Target, the CdiI immunity protein domain-containing protein from Tatumella: MKTFFPLIKNLMGAYLNQDYDYICETDSIEGAMDYYISDCPAGVLAELIDEFELFLSNYPDNPDKAFEEIFHPGIIITDIRAFFGVFTHKIIGAGKR

Starting nanobody, numbered sequentially along the chain: EVQLVESGGGLVQPGRSLTLSCAASGFTVRDAGMGWYRQAPGKQRELVAAIEGVVLTWADSVKGRFTISRDNAKNSIYLQMNSLRPEDTALYYCARLPSRSLGVPEPYWGQGTQVTVSS

Predicted structure:
Amino acid sequence: MKTFFPLIKNLMGAYLNQDYDYICETDSIEGAMDYYISDCPAGVLAELIDEFELFLSNYPDNPDKAFEEIFHPGIIITDIRAFFGVFTHKIIGAGKR
Amino acid sequence: EVQLVESGGGLVQPGRSLTLSCAASGFTVRDAGMGWYRQAPGKQRELVAAIEGVVLTWADSVKGRFTISRDNAKNSIYLQMNSLRPEDTALYYCARLPSRSLGVPEPYWGQGTQVTVSS
């Protein structure tokens, strides 16, 4: 089955890559997440959360390997399910739906 | 009070390996973002590797050679440095990264440990 995750692709390619500290003007991944959340409209953030859920539903058995193979991220995420959870929590906490 | 104590630096030959350690006190490394930075004379401090929850990052110049790790039981982080090169010569700092969630507005730096890679 062919799947497409444009918002995750943009997140990883434009924000959370090896230059995230320069791009997001921060010293941390937490700061980079906050930068992305402040940079995006609430509607985009809601769609991103939907993409997280869709991705996990499409790859229930080995999401970490699937994420690496699909996006080839410039950072290592050792538990993508937990990463999505943290990101979703920060979006909700920022008052954006 | 917060303290970061780096150790394991020294003089090594090119191609060899070295492990840096950073023992933390005054906070729990499990809950914090932690990183290794380095500064060579006349240059700005640069990120080497960081660990933050389930995310690991590193500088392009050390990719495939350096590995950051965390031991929550010892409240410590480590930097495994393999295939060392003369350009890796620098003062290496352990750092606690800023975190809004933890109320940490700025990085906290250790005193550093010197690594010198020379024939």
């Amino acid at each position: 089955m062919k799947t497409f995750f444009p918002l995750i692709k943009n997140l990883m390619g434009a924000y959370l890559n090896q230059d995230y500290d320069y791009i997001c003007e921060t010293d941390s991944i937490e700061g980079a997440m906050d930068y992305y959340i402040s940079d995006c409209p609430a509607g985009v953030l809601a769609e991103l959360i939907d993409e997280f859920e869709l991705f996990l539903s499409n790859y229930p058995d080995n999401p970490d390997k699937a994420f690496e193979e699909i996006f080839h991220p410039g950072i290592i995420i050792t538990d993508i399910r937990a990463f999505f959870g943290v990101f979703t929590h920060k979006i909700i906490g920022a008052g954006k739906r | 009070e917060v303290q970061l104590v780096e150790s394991g630096g020294g003089l090594v030959q090119p191609g060899r390996s070295l492990t840096l350690s950073c023992a933390a006190s005054g906070f729990t490394v499990r809950d914090a973002g932690m990183g290794w930075y380095r500064q060579a004379p006349g240059k700005q401090r640069e990120l080497v590797a960081a660990i933050e929850g389930v995310v690991l990052t590193w500088a392009d110049s050390v990719k495939g050679r350096f590995t950051i790790s965390r031991d929550n039981a010892k409240n410590s982080i480590y930097l495994q440095m393999n295939s060392l090169r003369p350009e890796d010569t620098a003062l290496y700092y352990c750092a606690r990264l800023p975190s809004r969630s933890l109320g940490v507005p700025e990085p906290y730096w250790g005193q550093g440990t010197q690594v010198t890679v020379s024939s």

All structures and outcomes were computed predictions; no binding was measured.

## Candidate 1: V54P

The V54P variant's affinity was estimated to be far below that of the starting design, the initial reference. In CDR2, V54 had made backbone hydrogen bonds with target T78 and rested against D79 and F83. The variant could not be placed reliably, possibly because proline lacks the amide hydrogen used in backbone pairing.

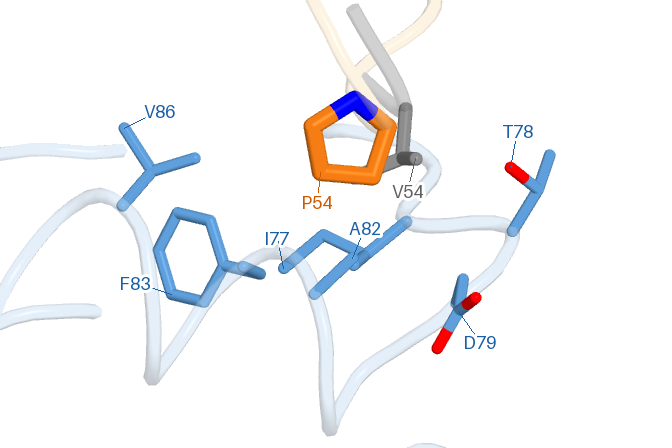
V54P near target T78, D79 and F83, with the old side chain gray, the new one orange and target residues blue. Dashes in these pictures mark polar contacts in a single prediction; some don't hold up in repeat predictions, and the text doesn't count them.

## Candidate 2: S101E

The predicted affinity of S101E came out about even with the reference, which was retained. This CDR3 residue kept its backbone hydrogen bond to target E30 but traded its side-chain bond for a salt bridge with target K90. The two effects may have cancelled.

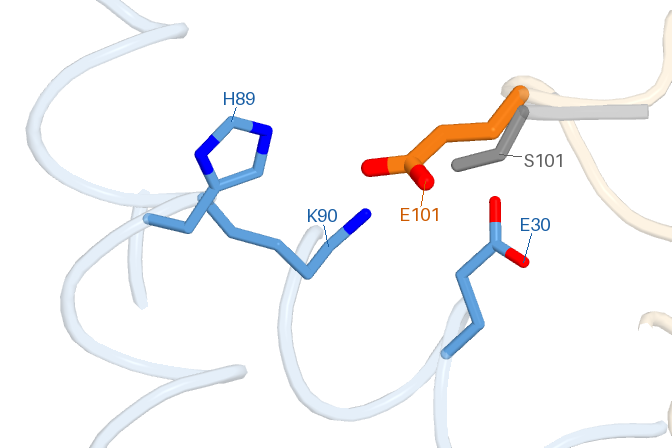
S101E beside target E30 and K90.

## Candidate 3: E52Q+T57I

E52Q+T57I brought a large loss in predicted binding. Binder E52 had hydrogen-bonded to the backbone of target I29 and E30, while binder T57 lay against target Y20, I29 and I75. No dependable complex emerged, and neither replacement could be blamed individually.

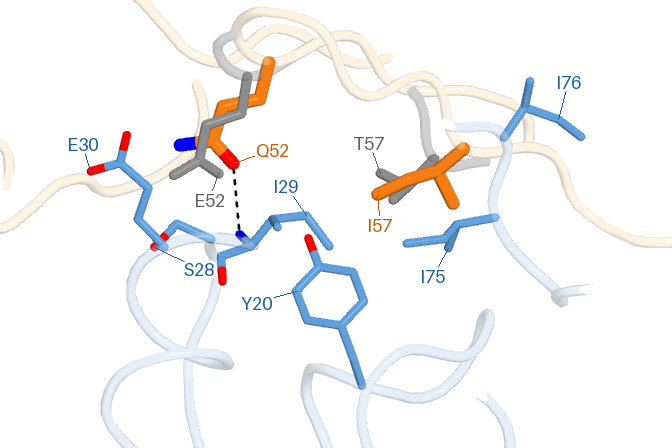
E52Q+T57I with target Y20, I29, E30 and I75.

## Candidate 4: W58L

The affinity of W58L was estimated to exceed that of the reference, and the replacement was carried forward. Tryptophan had leaned on target I75 and I76, whereas leucine only grazed Q18 and I76. In the framework, D60 gained packing against target Q18 and K63 hydrogen-bonded to the target G74 backbone, although in CDR2, T57 lost contact with target I29. Removing the bulky ring may have let the framework settle closer.

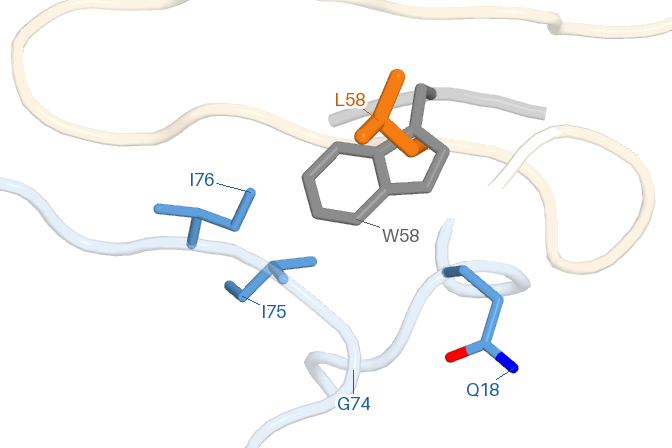
W58L near target Q18, G74, I75 and I76.

## Candidate 5: V55F

Set against the new reference, V55F came out behind in predicted affinity. Valine had nestled among target I29, I75 and F83, and phenylalanine additionally reached M33 and I77. The added contacts did not explain the loss, though the ring may have crowded this hydrophobic site.

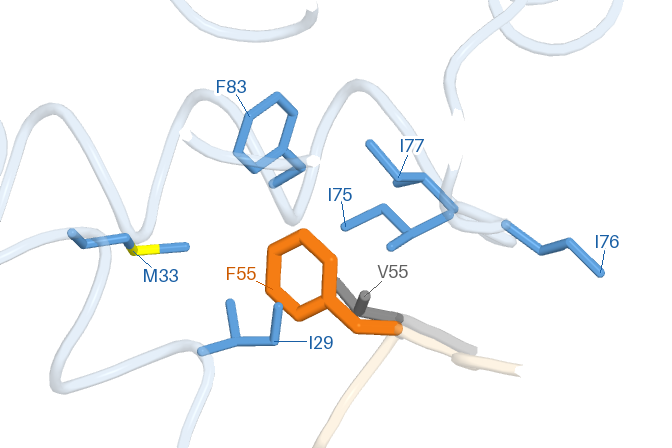
V55F among target I29, M33, I75, I77 and F83.

## Candidate 6: E52Y

For E52Y, the modelled consequence was a large loss of binding. No reliable arrangement was found. Tyrosine probably could not reproduce the glutamate's hydrogen bonds to the backbone of target I29 and E30, which appeared to outweigh any repulsion from the E30 side chain.

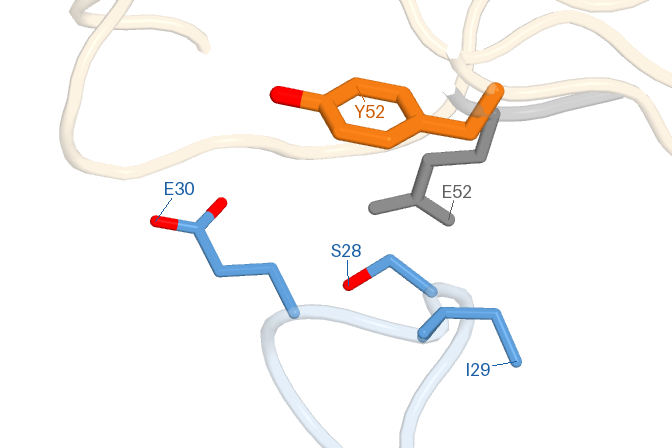
E52Y laid onto the earlier design's pose, beside target S28, I29 and E30.

## Candidate 7: V55L

The V55L variant's affinity was estimated to be far lower than the reference's. Its placement was uncertain, leaving no new contacts to interpret. Together with V55F, this suggested that the site formed by target I29, I75 and F83 preferred compact, beta-branched valine to larger hydrophobic residues.

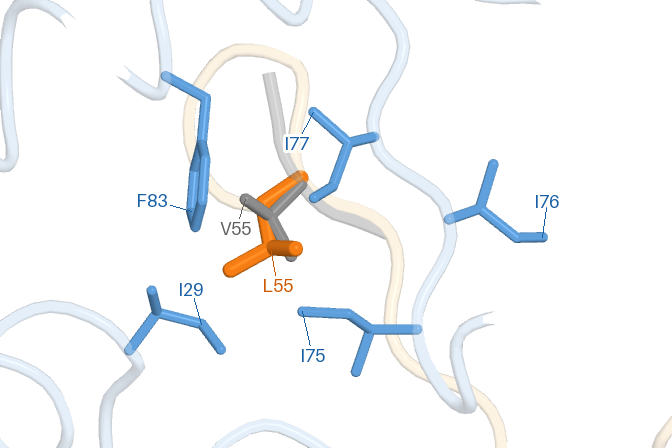
V55L superimposed on the earlier design's pose, with target I29, I75 and F83.

## Candidate 8: T57V

T57V came out ahead in predicted affinity and joined W58L in the reference. Valine kept threonine's contacts with target Y20 and I75 and restored the one with I29. Exchanging a hydroxyl for a methyl group preserved the shape and probably suited these nonpolar neighbors better.

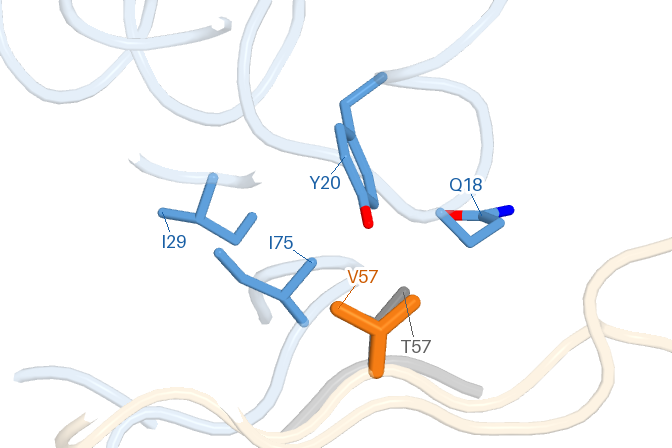
T57V near target Y20, I29 and I75.

## Candidate 9: S101E+P107K

S101E+P107K produced a gain in predicted binding, and both replacements were kept. Binder P107 had only brushed target D27, whereas lysine lay against it and formed a salt bridge. Binder E101 again bridged to target K90, despite sitting close to the like-charged target E30. S101E alone had been neutral in an earlier background, hinting that the lysine mattered, but P107K was not tested alone.

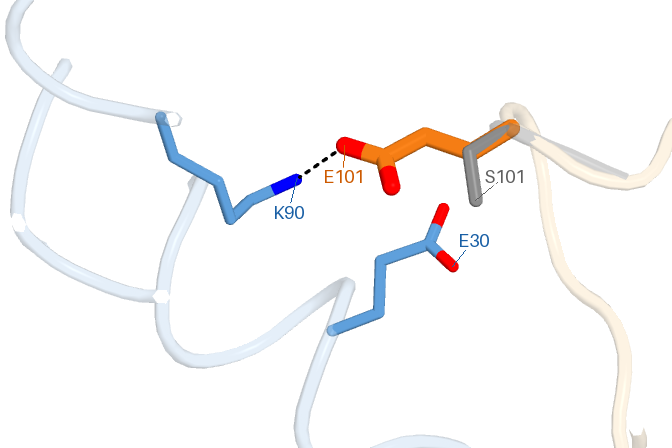
S101E with target E30 and K90.

## Candidate 10: E52H

The affinity of E52H was estimated to fall far short of the updated reference. As with tyrosine, no trustworthy complex resulted. This supported the inference that the backbone of target I29 and E30 favored a carboxylate partner over a ring.

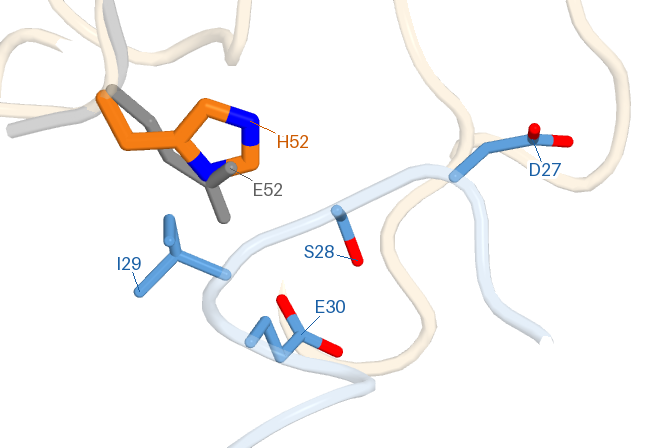
E52H laid onto the earlier design's pose, near target S28, I29 and E30.

## Candidate 11: S99M+R100L

S99M+R100L came out far behind the reference in computed affinity. Methionine touched target E30 without serine's hydrogen bond. Leucine kept the backbone bond to E30 but lost arginine's salt bridge with target D34. Hydrophobic residues seemed ill suited to this acidic patch, although their individual effects were not separated.

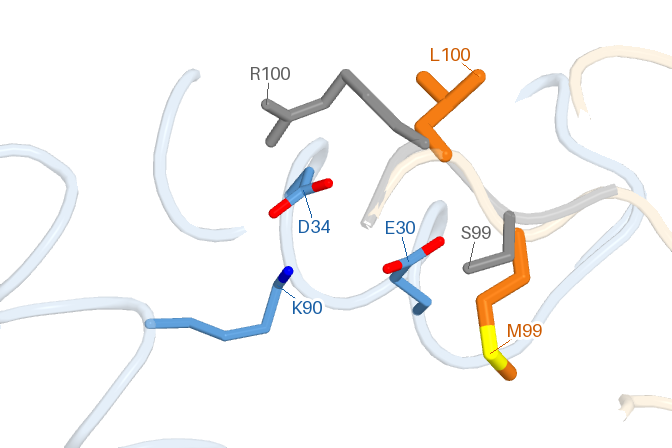
S99M+R100L near target E30, D34 and K90.

## Candidate 12: V54M

V54M made little difference to predicted binding and was not adopted. Methionine preserved the backbone bonds with target T78 and the packing against D79, A82 and F83, while binder L47 gained contact with target Y20. Given the proline result, backbone pairing appeared more important here than side-chain size.

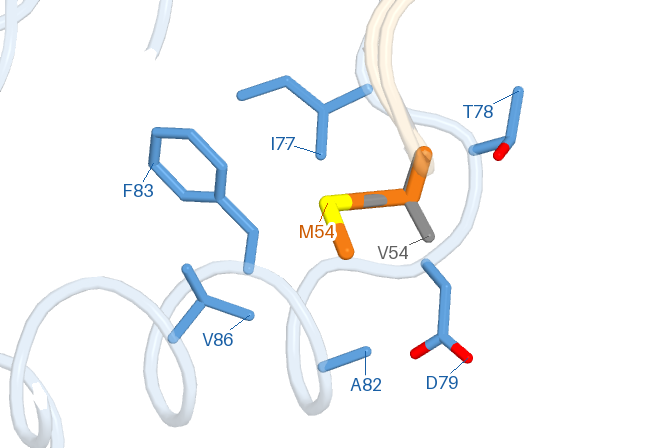
V54M beside target T78, D79, A82 and F83.

## Candidate 13: P98N

The P98N variant's affinity was estimated to be far below the reference's. Proline had rested on target D27; asparagine instead hydrogen-bonded to S28. Binder L97 picked up contact with target D27, but binder R100 lost its backbone bond to target E30, and binder L56 lost contact with target T78. Proline's rigidity may have held CDR3 in a favorable shape.

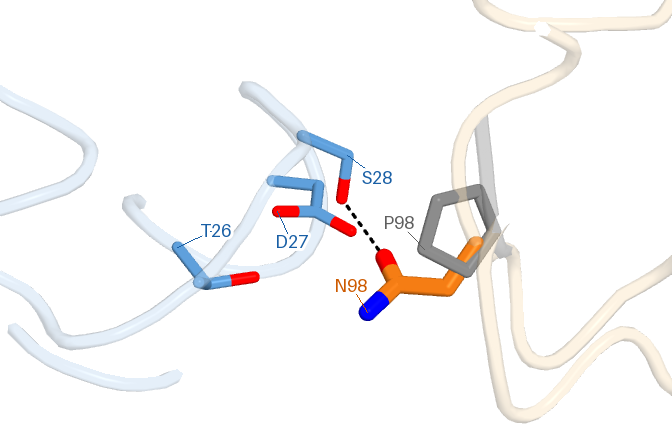
P98N near target T26, D27 and S28.

## Candidate 14: E52V+V54L

In predicted affinity, E52V+V54L trailed the reference by a wide margin. The variant had no well-defined binding mode. Valine's side chain could not replace the glutamate's hydrogen bonds, and position 54 had tolerated methionine, so E52V was the likelier cause, though it was not isolated.

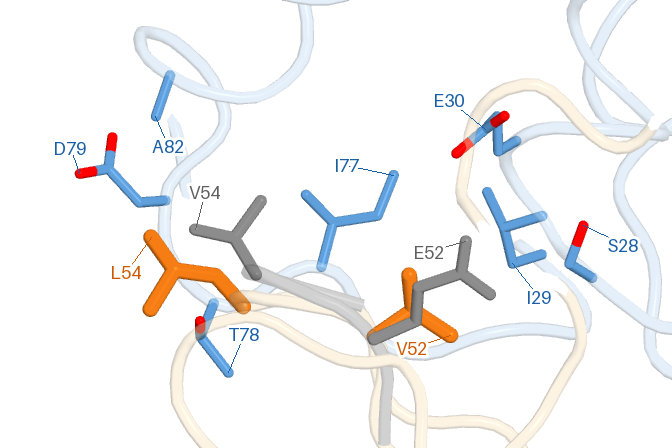
E52V+V54L superimposed on the earlier design's pose, with target I29, E30, T78 and D79.

## Candidate 15: V57L

V57L caused a large loss in modelled binding. Both side chains contacted target Y20 and I75, so the contacts offered no explanation. Leucine's longer, differently branched shape may have fitted poorly where threonine and valine were accommodated.

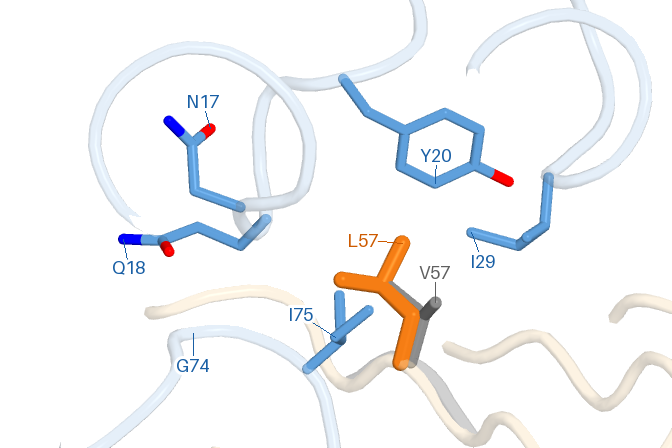
V57L near target Y20, I29 and I75.

## Candidate 16: R100P+K107P

The affinity of R100P+K107P was estimated to be lower than the reference's. The prolines touched target E30 and D27, respectively, but the salt bridges to D34 and D27 disappeared, as did the backbone bond from position 100 to E30. New contacts between binder P98 and target S28 apparently did not compensate. Each replacement's share remained unresolved.

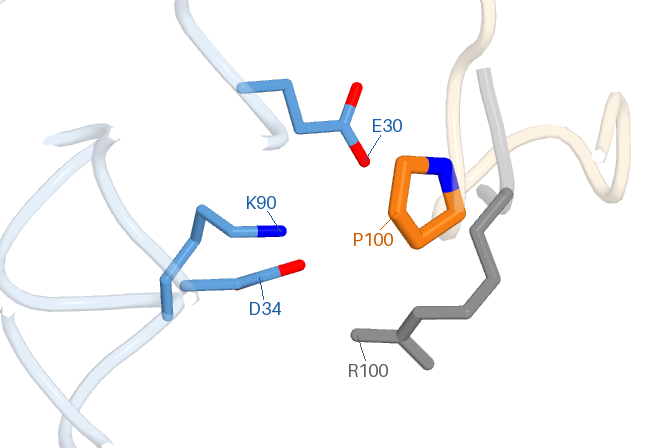
R100P beside target E30, D34 and K90.

## Candidate 17: S99R

S99R came out behind the reference in predicted affinity. Despite its complementary charge, arginine scarcely reached target E30, to which serine had hydrogen-bonded. Binder R100 also lost its bridge to target D34, and binder E101 its backbone bond to target E30. The long side chain may have disturbed the loop.

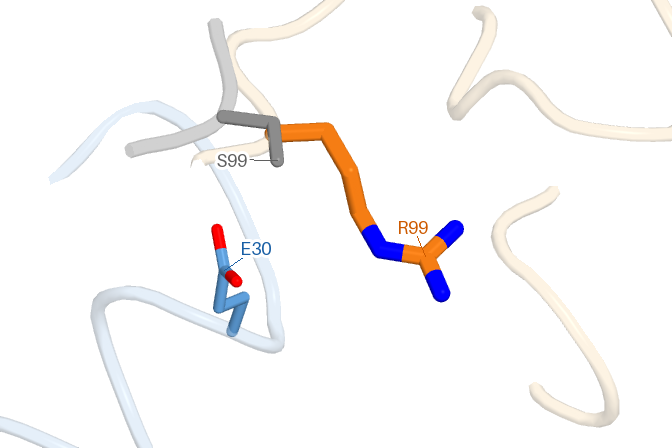
S99R near target E30.

## Candidate 18: R100N

R100N left predicted binding about unchanged, and arginine was retained. Asparagine kept the backbone bond to target E30, giving up both the salt bridge with target D34 and an unfavorable proximity to target K90. Like-charge contact between binder E101 and target E30 also disappeared. These changes plausibly offset one another.

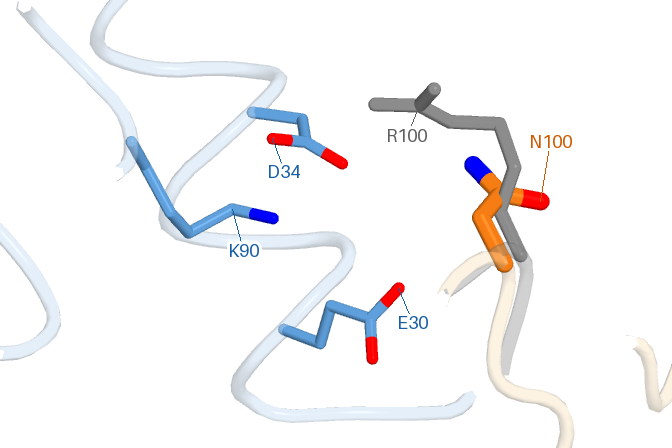
R100N with target E30, D34 and K90.

## Final design and target preferences

The best design carried T57V+W58L+S101E+P107K and was predicted to bind far better than the start, with a confidently modelled interface.

Final sequence: EVQLVESGGGLVQPGRSLTLSCAASGFTVRDAGMGWYRQAPGKQRELVAAIEGVVLVLADSVKGRFTISRDNAKNSIYLQMNSLRPEDTALYYCARLPSRELGVPEKYWGQGTQVTVSS

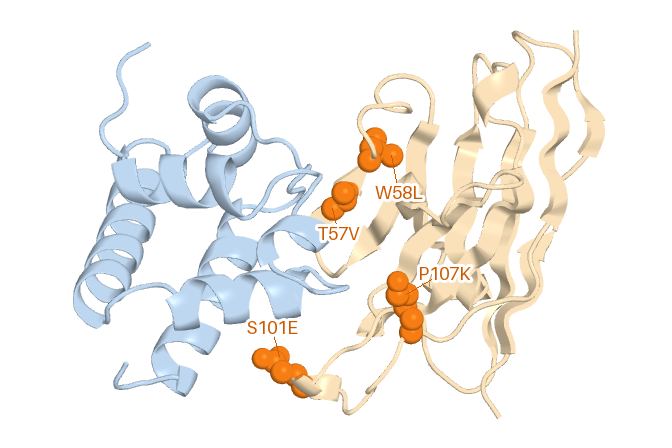
The final complex, with the target pale blue, the binder pale orange and the side chains that differ from the start as orange spheres.

In CDR2, the predictions favored glutamate at 52 against the backbone of target I29 and E30, and backbone pairing of binder positions 54 and 56 with target T78 and I76. Position 54 accepted valine or methionine, but not proline. The hydrophobic surface around target I75 favored valine at binder positions 55 and 57, and leucine over tryptophan at 58.

In CDR3, they favored proline at 98, a small hydrogen-bonding serine at 99, and backbone bonds from 100 and 101 to target E30, with either arginine or asparagine at 100. Binder E101 and K107 were favored as a pair, opposite target K90 and D27. The changes to avoid, by these predictions, were replacing binder E52 or P98, enlarging positions 55, 57 or 99, and stripping several polar contacts from CDR3 at once.